A leucine on a surface helix of the target, a quorum-quenching N-acyl-homoserine lactonase, lay at the heart of the site, ringed by phenylalanines from a 64-residue minibinder. Every structure and binding verdict here came from computation rather than experiment.

Target: MGAHSIWVLEYSRSPVHPVSGVFYGAHNQGTMNLPFAYILIKTGDAVVLVDVGHDAADFGGQIAHSIGVTGWTPPDIVLGECGIRPADVTHVILTHAHFDHIGGLKFFPNAKIFIQKKELESWMWILANGRRFRSLQAGLNPADILYLTKANIEGRLELVEGERENLVPGIHVYPAFDTHTAGSQYVVVETGDGADKYVLSGDVVYTYSNLTGGDANDPCFVPPGLANGSQTRLIESADEMLKIVGMDERRIVPMHEEKLSEIYPSRVTDRELTLVEICLADGERSRV

Starting binder: MPKSFRDYLASGEDDEDNILGRFFKSGLDDFREEGEAEIKSAGFSDEEDFLDFADKVFDRHYND

That leucine was L146. The binder's second and fourth helices met around it, while its third reached toward target D58 and F59. Each step mutated the incumbent, meaning the best design so far.

Given F31I, G43R and R60V, predicted binding dropped. Binder F31 had touched target L146, R60 had lain against target I153, and the backbone of G43 had hydrogen-bonded to target K150. An arginine near that lysine may have been repelled, but the variant could not be placed reliably, and no single mutation could be blamed.

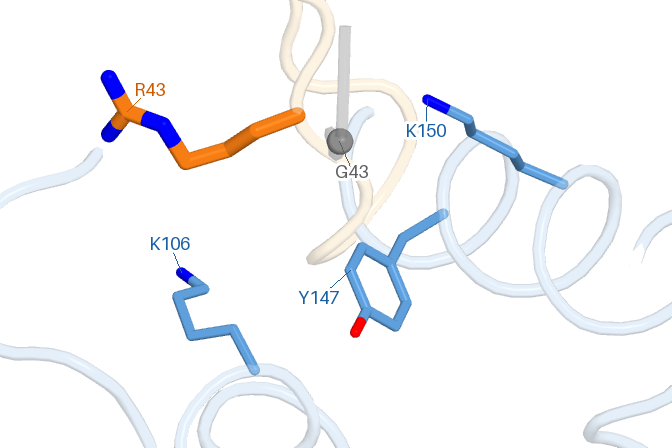
Binder G43R is overlaid on the earlier pose, with the old residue gray, the new one orange, and target K106, Y147 and K150 blue. In every panel, a dashed line is a polar contact in that particular model; some don't hold up in repeat predictions, and the text doesn't count them.

The F23Q, E38N and R60V variant showed far poorer predicted binding. Binder F23, in helix 2, had nestled among target M124, L127, I145, L146 and T149, a largely nonpolar patch that probably suited glutamine badly. Binder E38's hydrogen bond to the target F59 backbone was also at stake, and no dependable pose emerged.

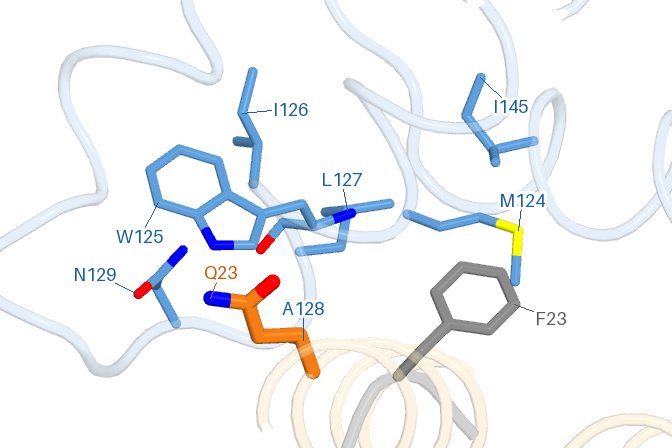
Binder F23Q is overlaid on the earlier pose near target M124, L127 and I145.

With F44V, computed binding went down sharply. F44, in the binder loop between helices 3 and 4, had rested on target K150. A lysine's hydrocarbon stem offers a ring good packing, and valine was plausibly too short to use it, although the new pose was uncertain.

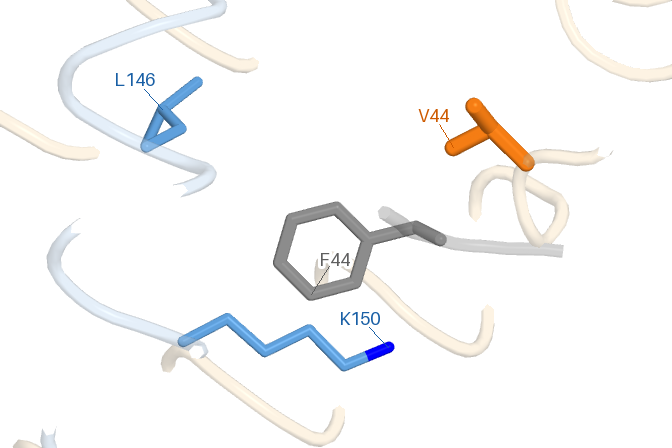
Binder F44V is overlaid on the earlier pose beside target L146 and K150.

Given V57L, the variant was expected to fall short of the incumbent. Binder V57, in helix 4, had met target I153. Leucine kept the nonpolar character, so size or shape may have mattered, but there was no trustworthy pose to check.

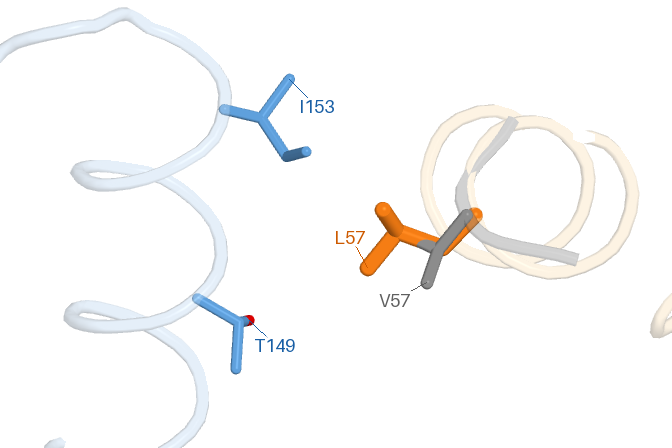
Binder V57L appears with target T149 and I153.

The F23L, G43D and F50G variant was set against the incumbent, and its modelled binding was far inferior. It lost the ring in the target's nonpolar patch and another on target L146, and replaced the loop glycine that bonded to target K150. Glycine could also have loosened binder helix 4. No clear pose remained, and these causes could not be separated.

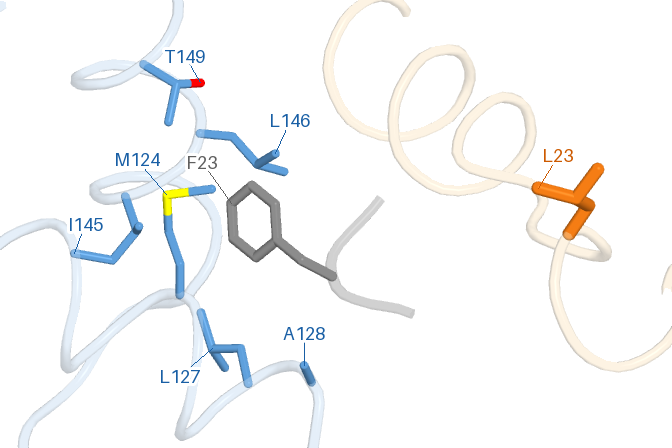
Binder F23L is overlaid on the earlier pose among target M124, L127, I145 and L146.

Predicted binding, given F44G, dropped steeply. No side chain was left to cover target K150, and the binder's placement became unreliable. Together with the valine result, this suggested that the loop needed a large side chain here, whether for contact or for its own shape.

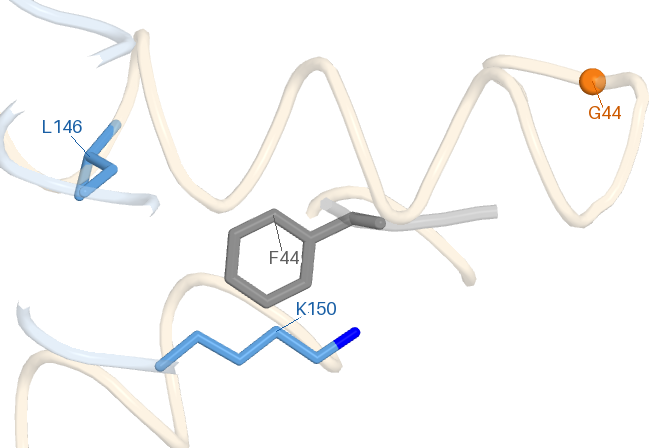
Binder F44G is overlaid on the earlier pose beside target L146 and K150.

The R22F variant showed much poorer computed binding. Binder R22, in helix 2, had leaned on target A128 and hydrogen-bonded to its backbone. A phenylalanine side chain cannot make that bond, which may explain why no convincing pose was found.

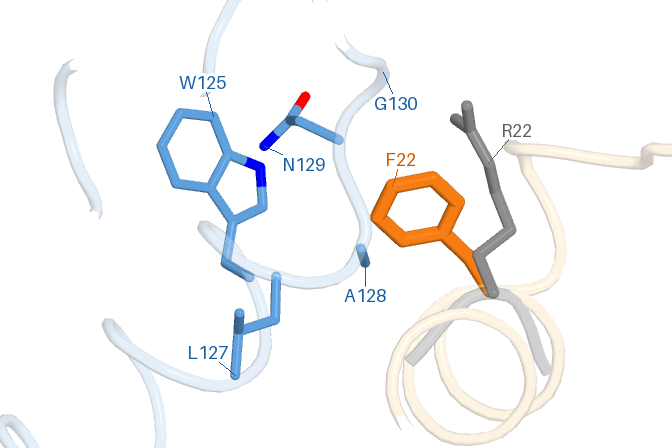
Binder R22F is overlaid on the earlier pose near target W125, A128 and G130.

With F31L, predicted binding went up, and the variant replaced the starting design as incumbent. This helix 2 position still touched target L146. Elsewhere, binder D30 gained contact with target P142 and binder E34 hydrogen-bonded to target Q62, although binder E38 came near the like-charged target D58. The smaller hydrophobe perhaps let the helix settle closer.

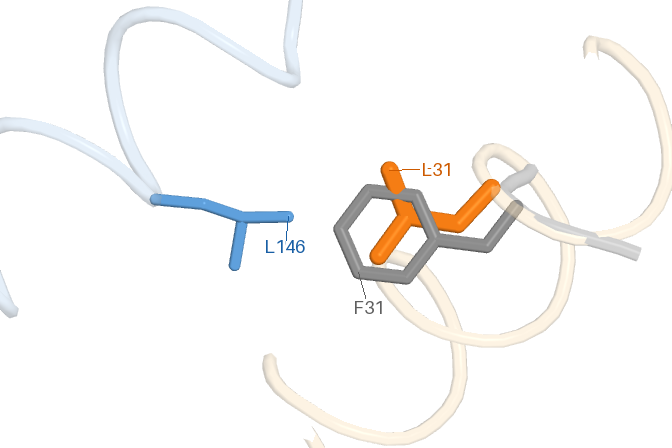
Binder F31L appears with target L146.

Given L31Q, the variant was expected to bind less well than the incumbent. Glutamine held no stable target contact, and both new helix 2 contacts vanished, as did binder S26's hydrogen bond to the target L127 backbone. Binder E38 now touched target L146, but that leucine apparently favored a nonpolar partner at position 31.

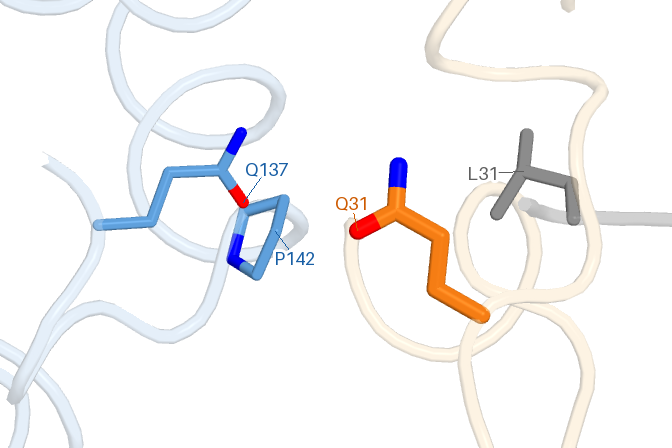
Binder L31Q appears near target Q137 and P142, with the old binder overlaid on the new pose.

Set against the incumbent, the L31F, E34M and G43E variant was far inferior in predicted binding. This step undid the helpful leucine, removed the side chain bonded to target Q62, and replaced the glycine beside target K150, leaving the pose in doubt. Every replacement of binder G43 had fared badly, but always alongside other mutations.

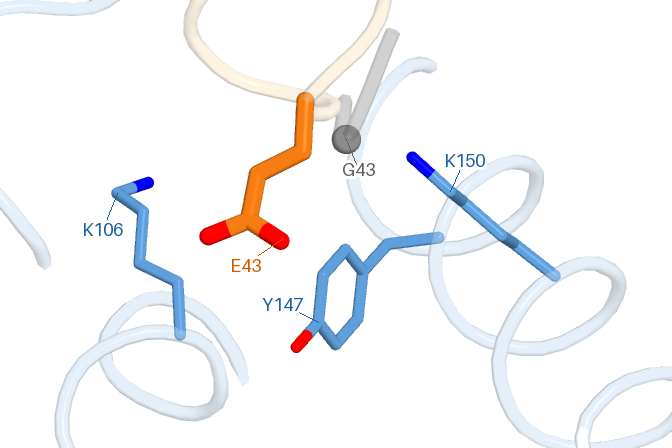
Binder G43E appears with target K106, Y147 and K150.

Given S26A, E38G and R60K, modelled binding dropped. Alanine merely grazed target L127, where serine had hydrogen-bonded. Glycine gave up the glutamate's packing and its bonds to target N141 and the F59 backbone, while lysine, like arginine, only brushed target I153. Binder D30, E34 and S41 also lost contacts. The missing hydrogen bonds offered a plausible but unisolated cause.

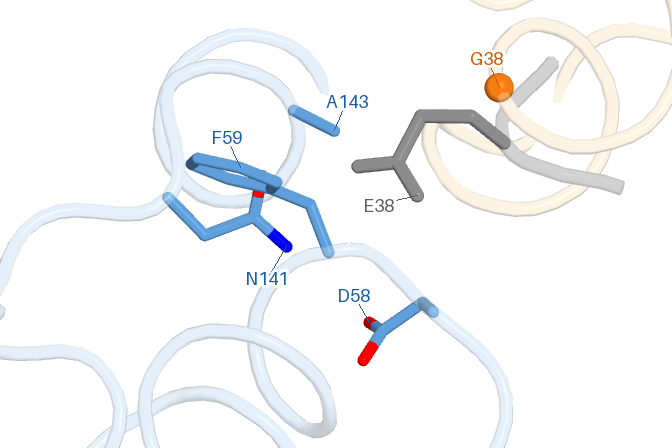
Binder E38G appears with target D58, F59, N141 and A143.

The S41K variant showed far poorer predicted binding. Binder S41, in helix 3, had hydrogen-bonded to both D58 and K106 of the target. Lysine might have paired with the aspartate, but was probably too long for the gap or repelled by the target's lysine. No reliable pose settled the question.

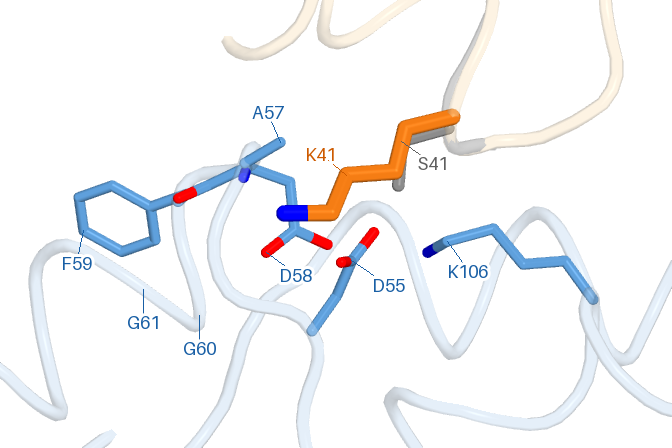
Binder S41K is overlaid on the earlier pose near target D55, D58 and K106.

With D30F, E34K and R60K, computed binding went up greatly, and all three mutations were carried forward. Binder D30 had touched only target P142, whereas F30 spread across target F59, P142 and A143. Binder K34 traded the bond to target Q62 for packing on target F59, and binder K60 made no lasting contact. Binder E38 gained packing on target D58, while binder F24, S41 and A42 each lost some. Burying more nonpolar surface seemed the likely benefit, though the credit belonged to the set.

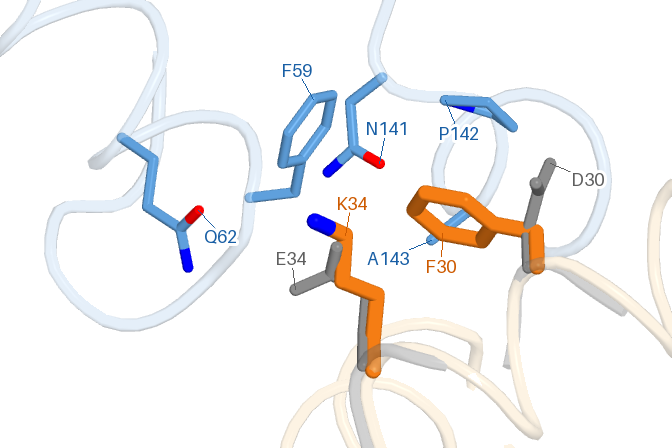
Binder D30F and E34K appear with target F59, Q62, P142 and A143.

Given F30M, the variant was expected to fall short of the new incumbent. Methionine kept target P142 and A143 but missed target F59, and renewed packing by binder S41 and A42 did not compensate. This step isolated position 30 and suggested that ring-to-ring contact was valuable there.

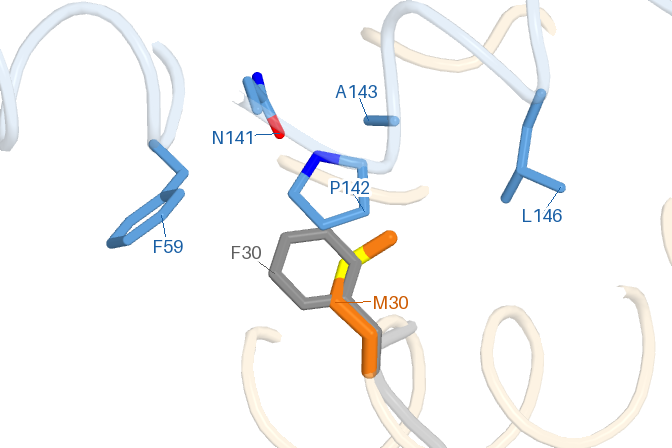
Binder F30M appears with target F59, P142 and A143.

Compared with the incumbent, the E38L variant was far inferior in modelled binding. Leucine touched only target D58, losing the hydrogen bonds to target N141 and the F59 backbone, and binder S41 lost its bonds to target D58 and K106. Relieving the charge repulsion was apparently worth much less than this polar network.

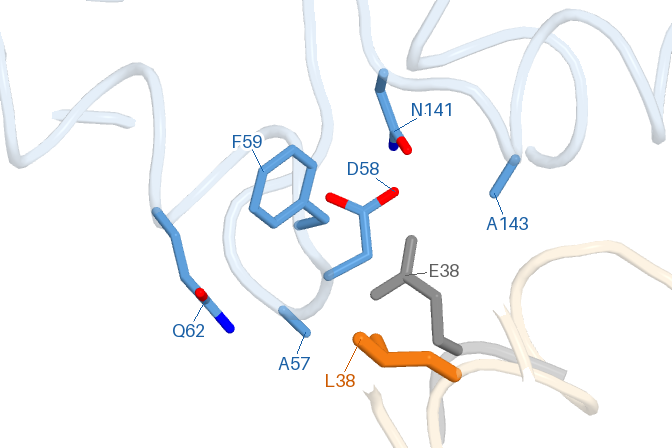
Binder E38L appears with target D58, F59, N141 and A143.

Predicted binding, given E38D, rose, and this variant became the incumbent. Aspartate kept the bond to the target F59 backbone and stayed near target D58, while giving up target N141 and A143. Binder S41 regained packing on target D58, as did binder A42 on target L146. Since the like charges remained close, a snugger fit of helix 3 seemed the better explanation.

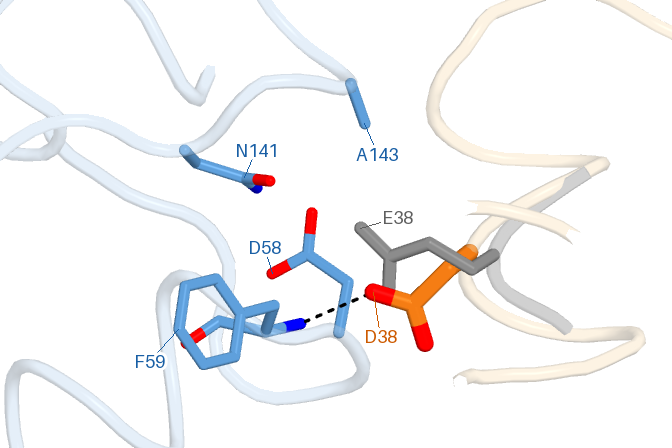
Binder E38D appears with target D58, F59, N141 and A143.

The A42Y variant showed much poorer predicted binding. Alanine had fitted against target A143 and L146, whereas tyrosine touched target A143 and D58. Binder D38 no longer rested on target D58, and binder S41 lost its hydrogen bond to that residue, despite gaining a backbone bond to target K106. The bulky ring probably wedged helix 3 out of position.

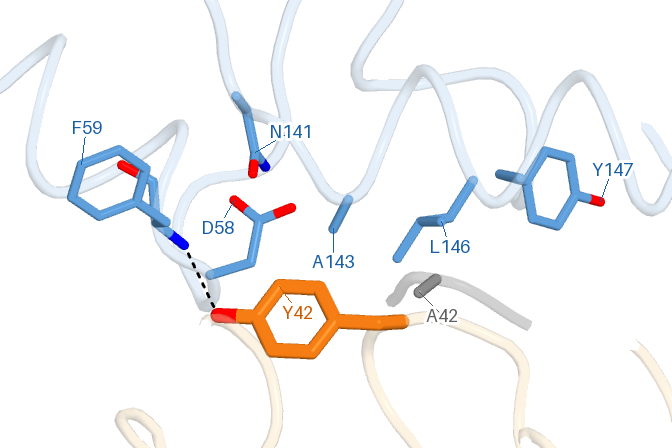
Binder A42Y appears with target D58, A143 and L146.

The best design overall carried D30F, F31L, E34K, E38D and R60K. Its interface was modelled with confidence, and it was predicted to bind far better than the start.

Final binder: MPKSFRDYLASGEDDEDNILGRFFKSGLDFLREKGEADIKSAGFSDEEDFLDFADKVFDKHYND

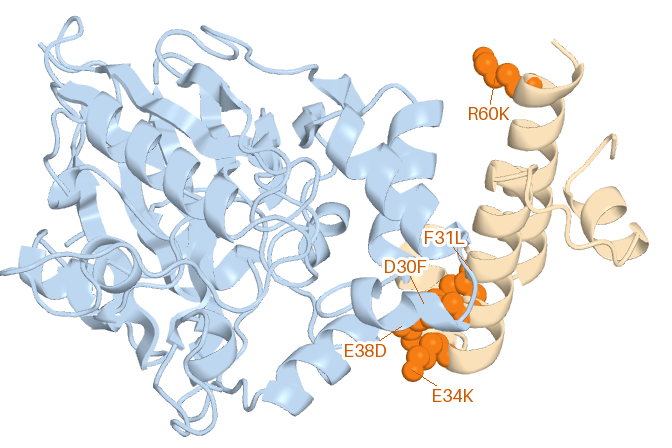
The final complex shows the target in pale blue and the binder in pale orange, with side chains changed from the start as orange spheres.

The predictions favored a binder that covered the target's nonpolar surface with well-sized side chains: an aromatic ring at position 30 against target F59, P142 and A143, leucine at 31 on target L146, and a small residue at 42. They also favored keeping binder F44 on target K150 and V57 on target I153. Binder F23, F50, G43 and K34 all made contacts, but were tested only in combinations.

Around that core, the predictions favored polar anchors: arginine at binder position 22 for the target A128 backbone, aspartate at 38 for the target F59 backbone, serine at 41 between target D58 and K106, and, less certainly, serine at 26 for the target L127 backbone. They disfavored nonpolar replacements at 22 or 38, glutamine at 31, a small residue at 44, and added bulk at 41, 42 or 57.